Mutating an antibody Fv against an AraC family ligand binding domain

Target, from an AraC family ligand binding domain-containing protein of Gammaproteobacteria: YPFDLEFIAGLTQCEKGNYLDSIVDRQQGMHGYMLQLTTFGRGSVFDGKHDFTAHRGQLLLFTPNAVQHYHRHPESQYWHYKWVYFLPNPK

Starting Fv: VH: EVKLVESGGGLVQPGGSLKLSCATSGFTIGKSYMYWVRQNSEKRLEWVAFIMSYTGEIFYADIVKGRFTISRDNAKNTLYLQMSRLKSEDTAMYYCTRVGFETIGPGETVLYFDDWGQGTLVTVSA VL: DIQMTQTTSSLSASLGDRVTISCRASQDISKRLNWYQQKPDGTVKLLIFYASKLQSGVPSRFSGSGSGTDYSLTISNLEQEDIATYFCQQLSIYSATFGGGTKLEIL

A model of the two together, with the target as the first chain:
């Protein structure tokens, strides 16, 4: 379905104990770009070299094949983020 | 080819201590998310402790907090569970498990226990 | 925490039969539901993840379905090796919750 391959957007509302309270661990990343904006709470992120906390208002960019390793910060009751995923130009 | 082998179970009196080991091969334990899960005499499965990959951050089920300690030795590819102040309700078969991940969409992954050991029996009785 | 319920604790069936094992979550888990098989010797393996996805190496006679709070495991064409206890499970990063299990016996 070509429409689904160009641009996908979502909202992930992790809360301690709900079914979204999970981990993303993609050592080979994804083929496309992922932009994430933290809107509430805090996230724990590992980029392959450094640990850092995603705070409200911070924008993260995951480039193609970049390591994706993140989950709700254990000391935060929530981690809400909006995201968009889009494929790179052909090359 | 992934293998997990628990050991260290046995008979112990209430208030006693026991250290379980989970020897692993076929993967790097420091890059994996590992659980201890137990099955009691009523055959119910319940999680006990969890250690994260890389950071080594640790979590416990409420019923064991303050009494059990999970740890790992990355050089030996071995997971441990140190149990103290054991109670009769701690009698169970103890399994170590590895967490697997599956991407189901750009913003979504799902989790499951993709590999289990054979278990080691802990019996706490007077 | 999310509670998982398997109301049927045991089932009896014949070789070649089709059986369905049910599992209910205390709240919507959006297909984050796994099924495990525990053989009589105590060995456990993953059968199904994400409600309906078959783990590598698992026979195709096993299938899963469901959404929301209600899920099921179906075993078609029962074989002797299918004597086991079957557990459903919801897994989040900080906790795991299992159903009480359904023991399958073959007549």
């Amino acid at each position: 379905y070509p429409f689904d391959l160009e641009f996908i957007a979502g909202l992930t509302q992790c809360e301690k104990g709900n079914y979204l309270d999970s981990i993303v661990d993609r050592q080979q990343g994804m083929h496309g770009y992922m932009l994430q904006l933290t809107t509430f709470g805090r996230g724990s992120v590992f980029d392959g070299k450094h640990d850092f906390t995603a705070h409200r208002g911070q924008l993260l960019l995951f480039t193609p094949n970049a390591v994706q390793h993140y989950h709700r910060h254990p000391e935060s009751q929530y981690w809400h983020y909006k995201w968009v995923y889009f494929l790179p130009n052909p090359k | 080819e992934v293998k997990l082998v628990e050991s260290g179970g046995g008979l112990v009196q209430p208030g006693g201590s026991l250290k379980l080991s989970c020897a692993t091969s076929g993967f790097t334990i420091g890059k994996s998310y590992m659980y201890w899960v137990r099955q009691n005499s009523e055959k119910r499965l319940e999680w006990v402790a969890f250690i994260m990959s890389y950071t080594g951050e640790i979590f416990y089920a409420d019923i064991v907090k303050g009494r059990f300690t999970i740890s790992r030795d990355n050089a030996k590819n071995t997971l441990y569970l140190q149990m103290s102040r054991l109670k009769s309700e701690d009698t169970a078969m103890y399994y170590c498990t590895r967490v697997g991940f599956e991407t189901i969409g750009p913003g979504e992954t799902v989790l499951y226990f993709d590999d289990w050991g054979q278990g080691t029996l802990v019996t706490v009785s007077a | 925490d999310i509670q998982m319920t398997q109301t049927t604790s045991s089932l009896s069936a014949s070789l070649g039969d089709r059986v369905t094992i049910s599992c209910r979550a205390s709240q919507d888990i959006s297909k984050r539901l796994n099924w495990y098989q525990q053989k009589p010797d105590g060995t456990v393996k993953l059968l199904i993840f994400y409600a309906s996805k078959l783990q590598s190496g698992v026979p195709s006679r096993f299938s899963g379905s469901g959404s929301g709070t209600d899920y099921s495991l179906t075993i078609s064409n029962l074989e002797q090796e299918d004597i086991a206890t079957y557990f459903c499970q919801q897994l989040s990063i900080y906790s795991a919750t299992f159903g009480g299990g359904t023991k399958l016996e073959i007549l």

Binder residues carry H: or L: for the heavy or light chain, target residues have no prefix, and numbering is sequential along each chain. All structures and binding outcomes here are computed predictions, with nothing measured.

The site centres on the stretch from Y19 to Q27. The light chain meets its loop portion around Y19 and D21, while CDR-H1 and CDR-H2 cover I23, D25, Q27 and the strand bearing H69 and H71. CDR-H3 runs past R26 to a largely hydrophobic patch of I8, M30, W83 and Y85. Each step mutates the baseline, the best design so far, and is compared with it.

1. H:T103I with L:Y94W leaves predicted binding about unchanged. Isoleucine still rests against R26 but cannot make the threonine's hydrogen bond. Tryptophan trades the tyrosine's hydrogen bonds to H71 and the R72 backbone for one to D21, and extends to P74. Nearby, H:E57 gains a bond to H71. Gains and losses may cancel, and neither mutation is kept.

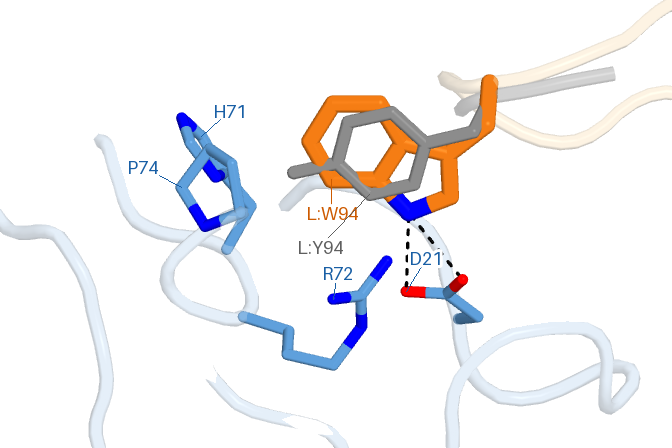
L:Y94W beside D21, H71, R72 and P74, with the old side chain gray, the new one orange and target residues blue. Only one of the repeated predictions is pictured each time, with dashes for its possible hydrogen bonds; some don't hold up in repeat predictions, and the text doesn't count them.

2. L:I93T is predicted to diminish binding greatly. In the baseline, this CDR-L3 isoleucine lies against D21, S22 and I23 and forms a backbone-to-backbone hydrogen bond with D21. The variant cannot be placed reliably, so its contacts are unknown. Threonine is also branched but is smaller and polar, which suggests that the target loop needs hydrophobic cover here. The baseline stands.

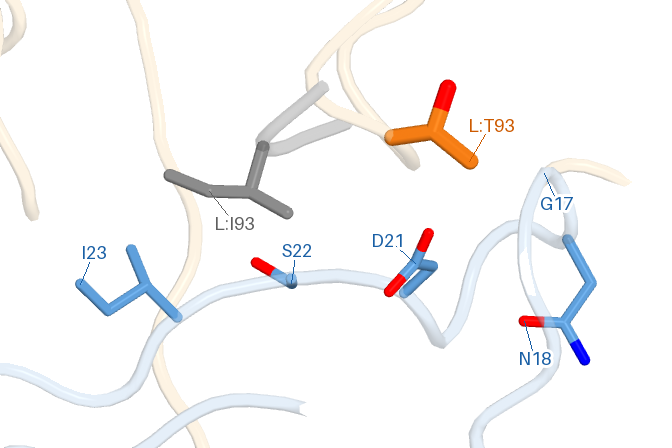
L:I93T laid onto the baseline pose, near D21, S22 and I23.

3. With H:E57V and L:I93Q, the Fv is predicted to bind far more weakly. No trustworthy arrangement of the complex emerges. H:E57 only grazes P74 in the baseline, so another polar replacement of L:I93 is the likelier cause, although the mutations are not tested apart. Both are dropped.

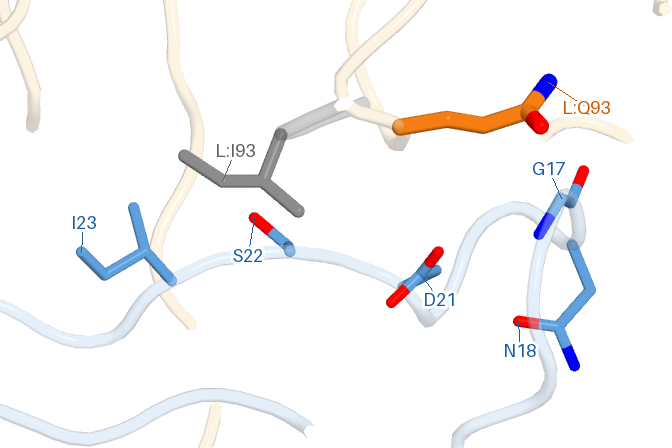
L:I93Q superimposed on the baseline pose, with D21, S22 and I23.

4. H:P106F and L:S92I together are predicted to boost binding. Phenylalanine occupies the same I8, M30, W83 and Y85 patch as proline and retains the backbone hydrogen bond to R26. Where L:S92 hardly reaches N18 and D21, isoleucine fits against Y19, D21 and S22, with a backbone hydrogen bond to S22. H69 also exchanges its contacts with H:Y33 for ones with H:M52 and H:S53. Fuller packing may explain the gain, but neither mutation can be credited alone. Both enter the baseline.

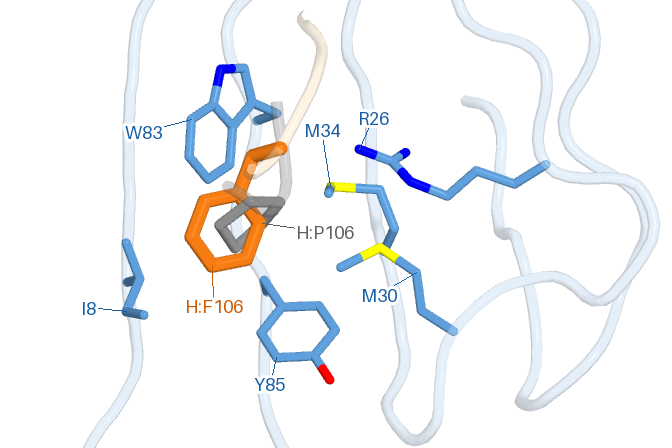
H:P106F among I8, R26, M30, M34, W83 and Y85.

5. Predicted binding is sharply reduced by H:Y33N with H:G105R. The variant has no dependable placement. In the baseline, H:Y33 covers I23 and D25 and hydrogen bonds to D25, while the H:G105 backbone bonds to R26. Asparagine may be too short to replace the ring, and arginine may strain the loop or repel R26. Neither is retained.

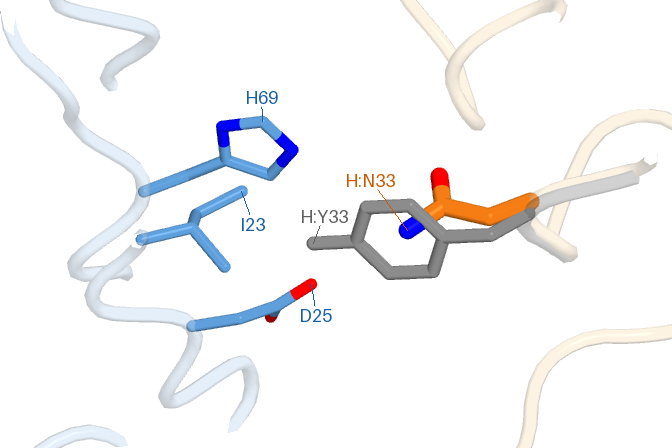
H:Y33N laid onto the baseline pose, beside I23, D25 and H69.

6. H:G107T improves predicted binding. Glycine only brushes V24 and R26, whereas threonine hydrogen bonds to T12 and nestles against T12, Y81 and W83. Its hydroxyl and methyl groups plausibly suit a spot where a polar residue adjoins aromatic rings. Elsewhere, H:S53 gains a bond to D25 and H:E108 reaches L20, while H:T109 and H:L111 lose packing against I23. The mutation is carried forward.

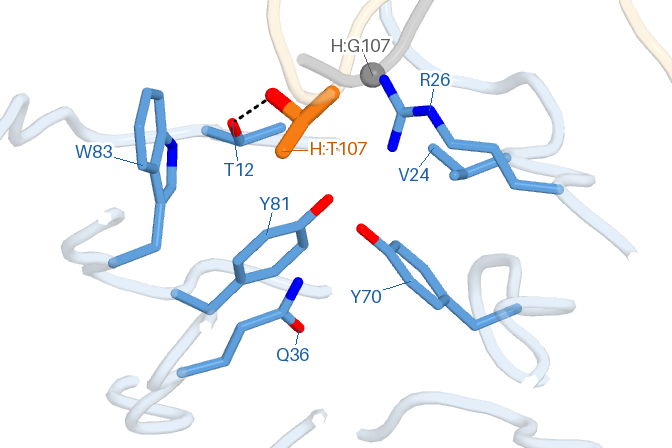
H:G107T with T12, V24, R26, Y81 and W83.

7. The pair H:Y54S and H:E57Y is predicted to diminish binding. Serine keeps contact with F46 and meets H69, but gives up Q27. The new tyrosine spreads over S44, H71 and P74 in place of the glutamate's hydrogen bond to H71. Neighbouring H:M52 loses H69, and H:S53 loses its bonds to D25 and H69, so a loosened CDR-H2 may outweigh the added surface. The baseline stays.

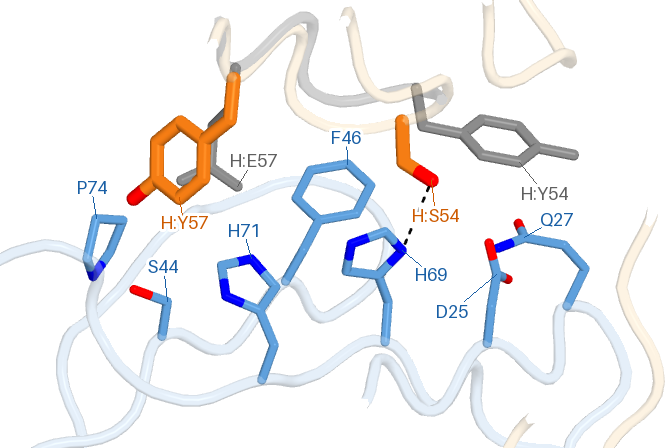
H:Y54S and H:E57Y facing Q27, S44, F46, H69, H71 and P74.

8. Combining H:Y33W, H:S53L and L:Y94H greatly reduces predicted binding. The Fv shifts on the target. Tryptophan sits at S22 instead of I23 and D25, leucine finds no lasting partner where serine bonds to D25 and H69, and histidine merely skims G17, without the tyrosine's bonds to H71 and R72. Removing these polar anchors together probably unseats the binder. All are discarded.

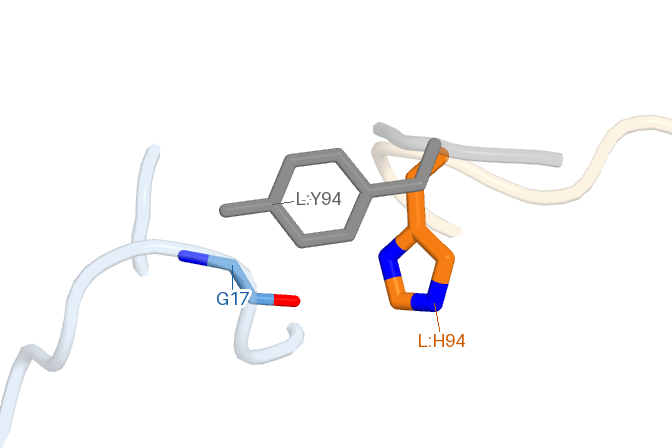
L:Y94H near G17, with the previous binder laid onto the new pose.

9. After H:F106P, H:T109N and H:L111Y, predicted binding is essentially the same. Proline keeps W83 and the backbone bond to R26 and touches F3, but leaves the rest of the hydrophobic patch. Asparagine loses the threonine's hydrogen bond to the I23 backbone. Tyrosine, replacing a leucine that scarcely meets S22, now bonds to that backbone and leans on I23, which may compensate. The set is not adopted.

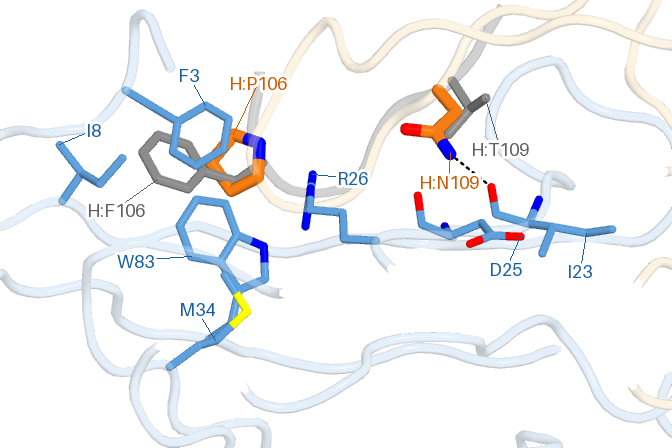
H:F106P and H:T109N with F3, I23, R26 and W83.

10. The variant carrying H:M52F and H:F106Q is predicted to bind much more weakly. Its position on the target is too uncertain to read. The baseline's flexible methionine fits among I23, H69 and H71, where a rigid ring may clash, and glutamine would bring a polar amide to the hydrophobic patch around W83. Either could be responsible, and neither is kept.

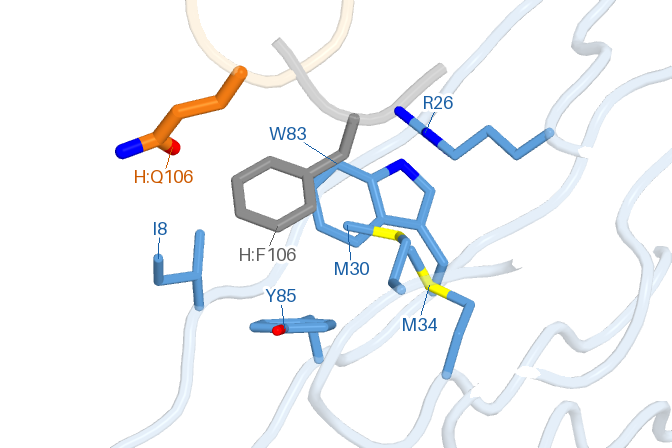
H:F106Q superimposed on the baseline pose, among I8, M30, M34, W83 and Y85.

11. H:L111A plus L:S30D is predicted to diminish binding severely. Alanine loses only a marginal contact with S22, and aspartate lies against Y19 as serine does. In CDR-H2, H:M52 loses H69 and H:S53 loses its bonds to D25 and H69. The contacts at the mutated positions do not explain so large a drop. The baseline is retained.

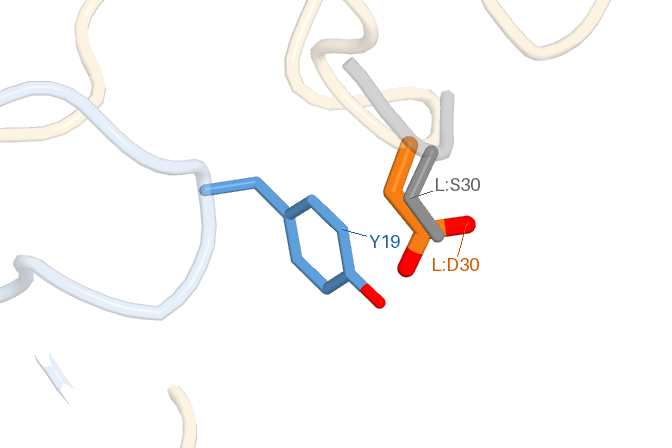
L:S30D next to Y19.

12. With H:F106R, H:E108A and L:R32P, predicted binding is far weaker. Arginine holds much of the hydrophobic patch but loses I8 and brings a charge near R26. Alanine gives up L20, and proline gives up the contact between L:R32 and Y19. The H:T107 bond to T12 also disappears, as do some CDR-H2 contacts with H69. Several costs probably add up, and the mutations are set aside.

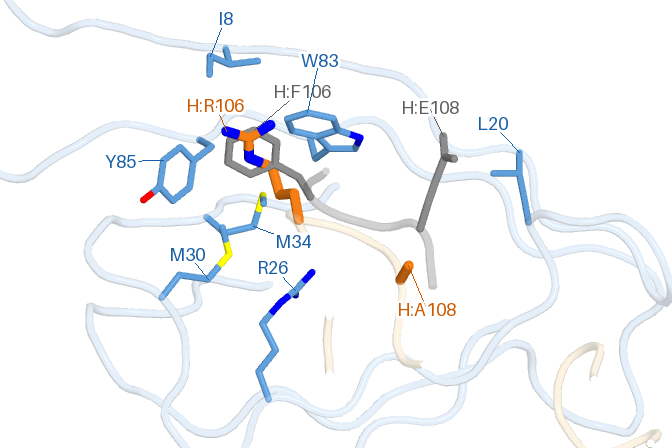
H:F106R and H:E108A with I8, L20, R26, M30, W83 and Y85.

13. H:F106P, L:K31N and L:I93S reduce predicted binding. Proline retains just W83 and the backbone bond to R26, and neither residue at L:31 engages the target steadily. Serine touches D21 but loses the isoleucine's hold on S22 and I23, and L:Y94 no longer bonds to H71. Given steps 2 and 9, L:I93S is the main suspect, though it is not isolated. Nothing is carried forward.

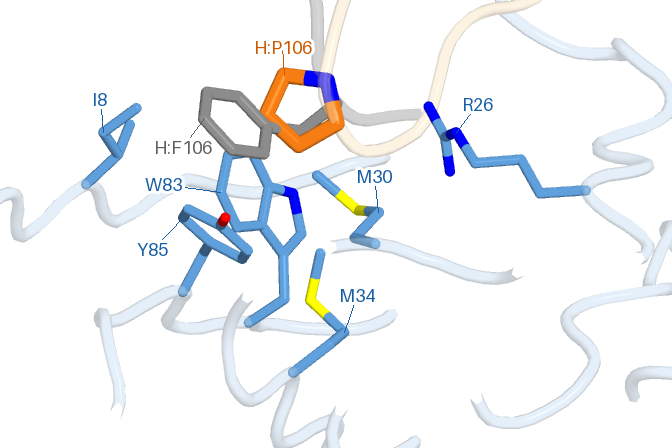
H:F106P beside I8, R26, M30, M34, W83 and Y85.

14. With H:S53H alone, the Fv is predicted to bind more weakly. Histidine still hydrogen bonds to D25 and now presses against it, but the backbone bond to H69 is lost, along with the contact between H:M52 and H69. The larger side chain may hold the loop away from that strand. Serine stays.

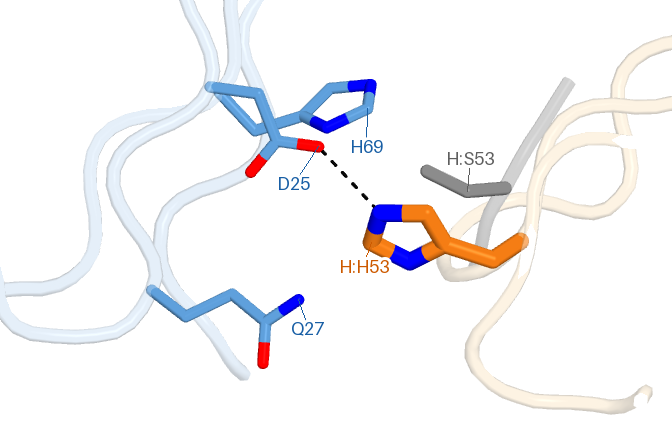
H:S53H with D25, Q27 and H69.

15. H:Y33H, H:E57K and H:F106P are predicted to boost binding. Histidine preserves the tyrosine's contact with I23 and hydrogen bond to D25. Lysine exchanges the glutamate's bond to H71 for a hydrogen bond to S44 and a salt bridge with D51. Proline covers less of the patch but keeps W83 and R26, while H:Y54 gains H69 and H:T109 bonds to S22. The new charge pair is a plausible source of the gain, although no variant tests it alone. All three mutations are kept.

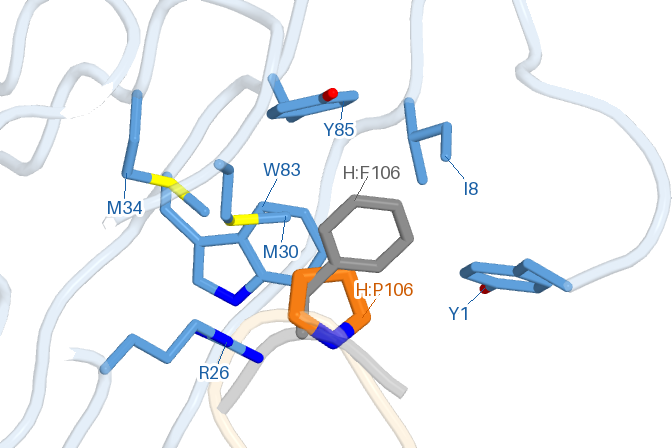
H:F106P with Y1, I8, R26, M30, M34, W83 and Y85.

The best design is that of step 15, which is predicted to bind far more tightly than the start and has a confidently modelled interface. It carries H:Y33H, H:E57K, H:G107T and L:S92I, with H:106 back at its original proline.

Final Fv: VH: EVKLVESGGGLVQPGGSLKLSCATSGFTIGKSHMYWVRQNSEKRLEWVAFIMSYTGKIFYADIVKGRFTISRDNAKNTLYLQMSRLKSEDTAMYYCTRVGFETIGPTETVLYFDDWGQGTLVTVSA VL: DIQMTQTTSSLSASLGDRVTISCRASQDISKRLNWYQQKPDGTVKLLIFYASKLQSGVPSRFSGSGSGTDYSLTISNLEQEDIATYFCQQLIIYSATFGGGTKLEIL

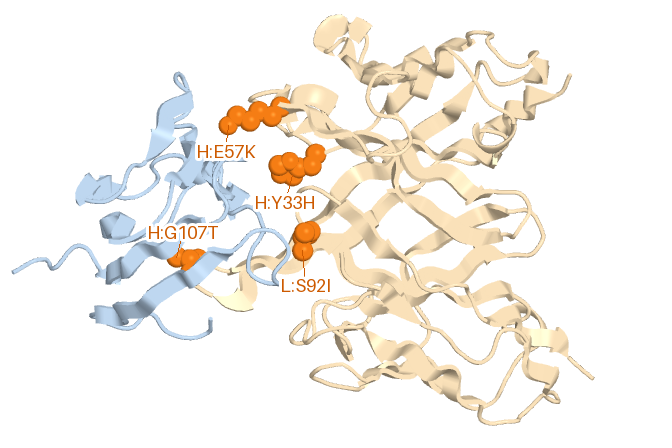
The final complex, with the target pale blue, the binder pale orange and side chains that differ from the start as orange spheres.

Against this target, the predictions favor hydrophobic side chains over the D21 to I23 loop. Isoleucine at L:93 is the clearest case, and isoleucine at L:92 is part of an improving pair. Beside them, L:R32 covers Y19 and L:Y94 hydrogen bonds to H71 and the R72 backbone. In CDR-H3, they favor threonine at H:107 against T12, Y81 and W83, the only gain traced to a single mutation. The H:G105 and H:106 backbones hold R26, and either proline or phenylalanine at H:106 can meet W83.

In the other heavy chain loops, the favored design has a hydrogen-bonding ring at H:33 for D25, flexible methionine at H:52, small serine at H:53, tyrosine at H:54 against Q27 and F46, and lysine at H:57 opposite D51. The hold of H:M52 and H:S53 on H69 appears worth protecting, since it repeatedly loosens in variants with weaker predicted binding. The predictions argue against polar residues at L:93 and bulk at H:53. Less certainly, because the evidence comes from combined mutations, they also disfavor polar or charged residues at H:105 and H:106, asparagine or tryptophan at H:33, and a ring at H:52.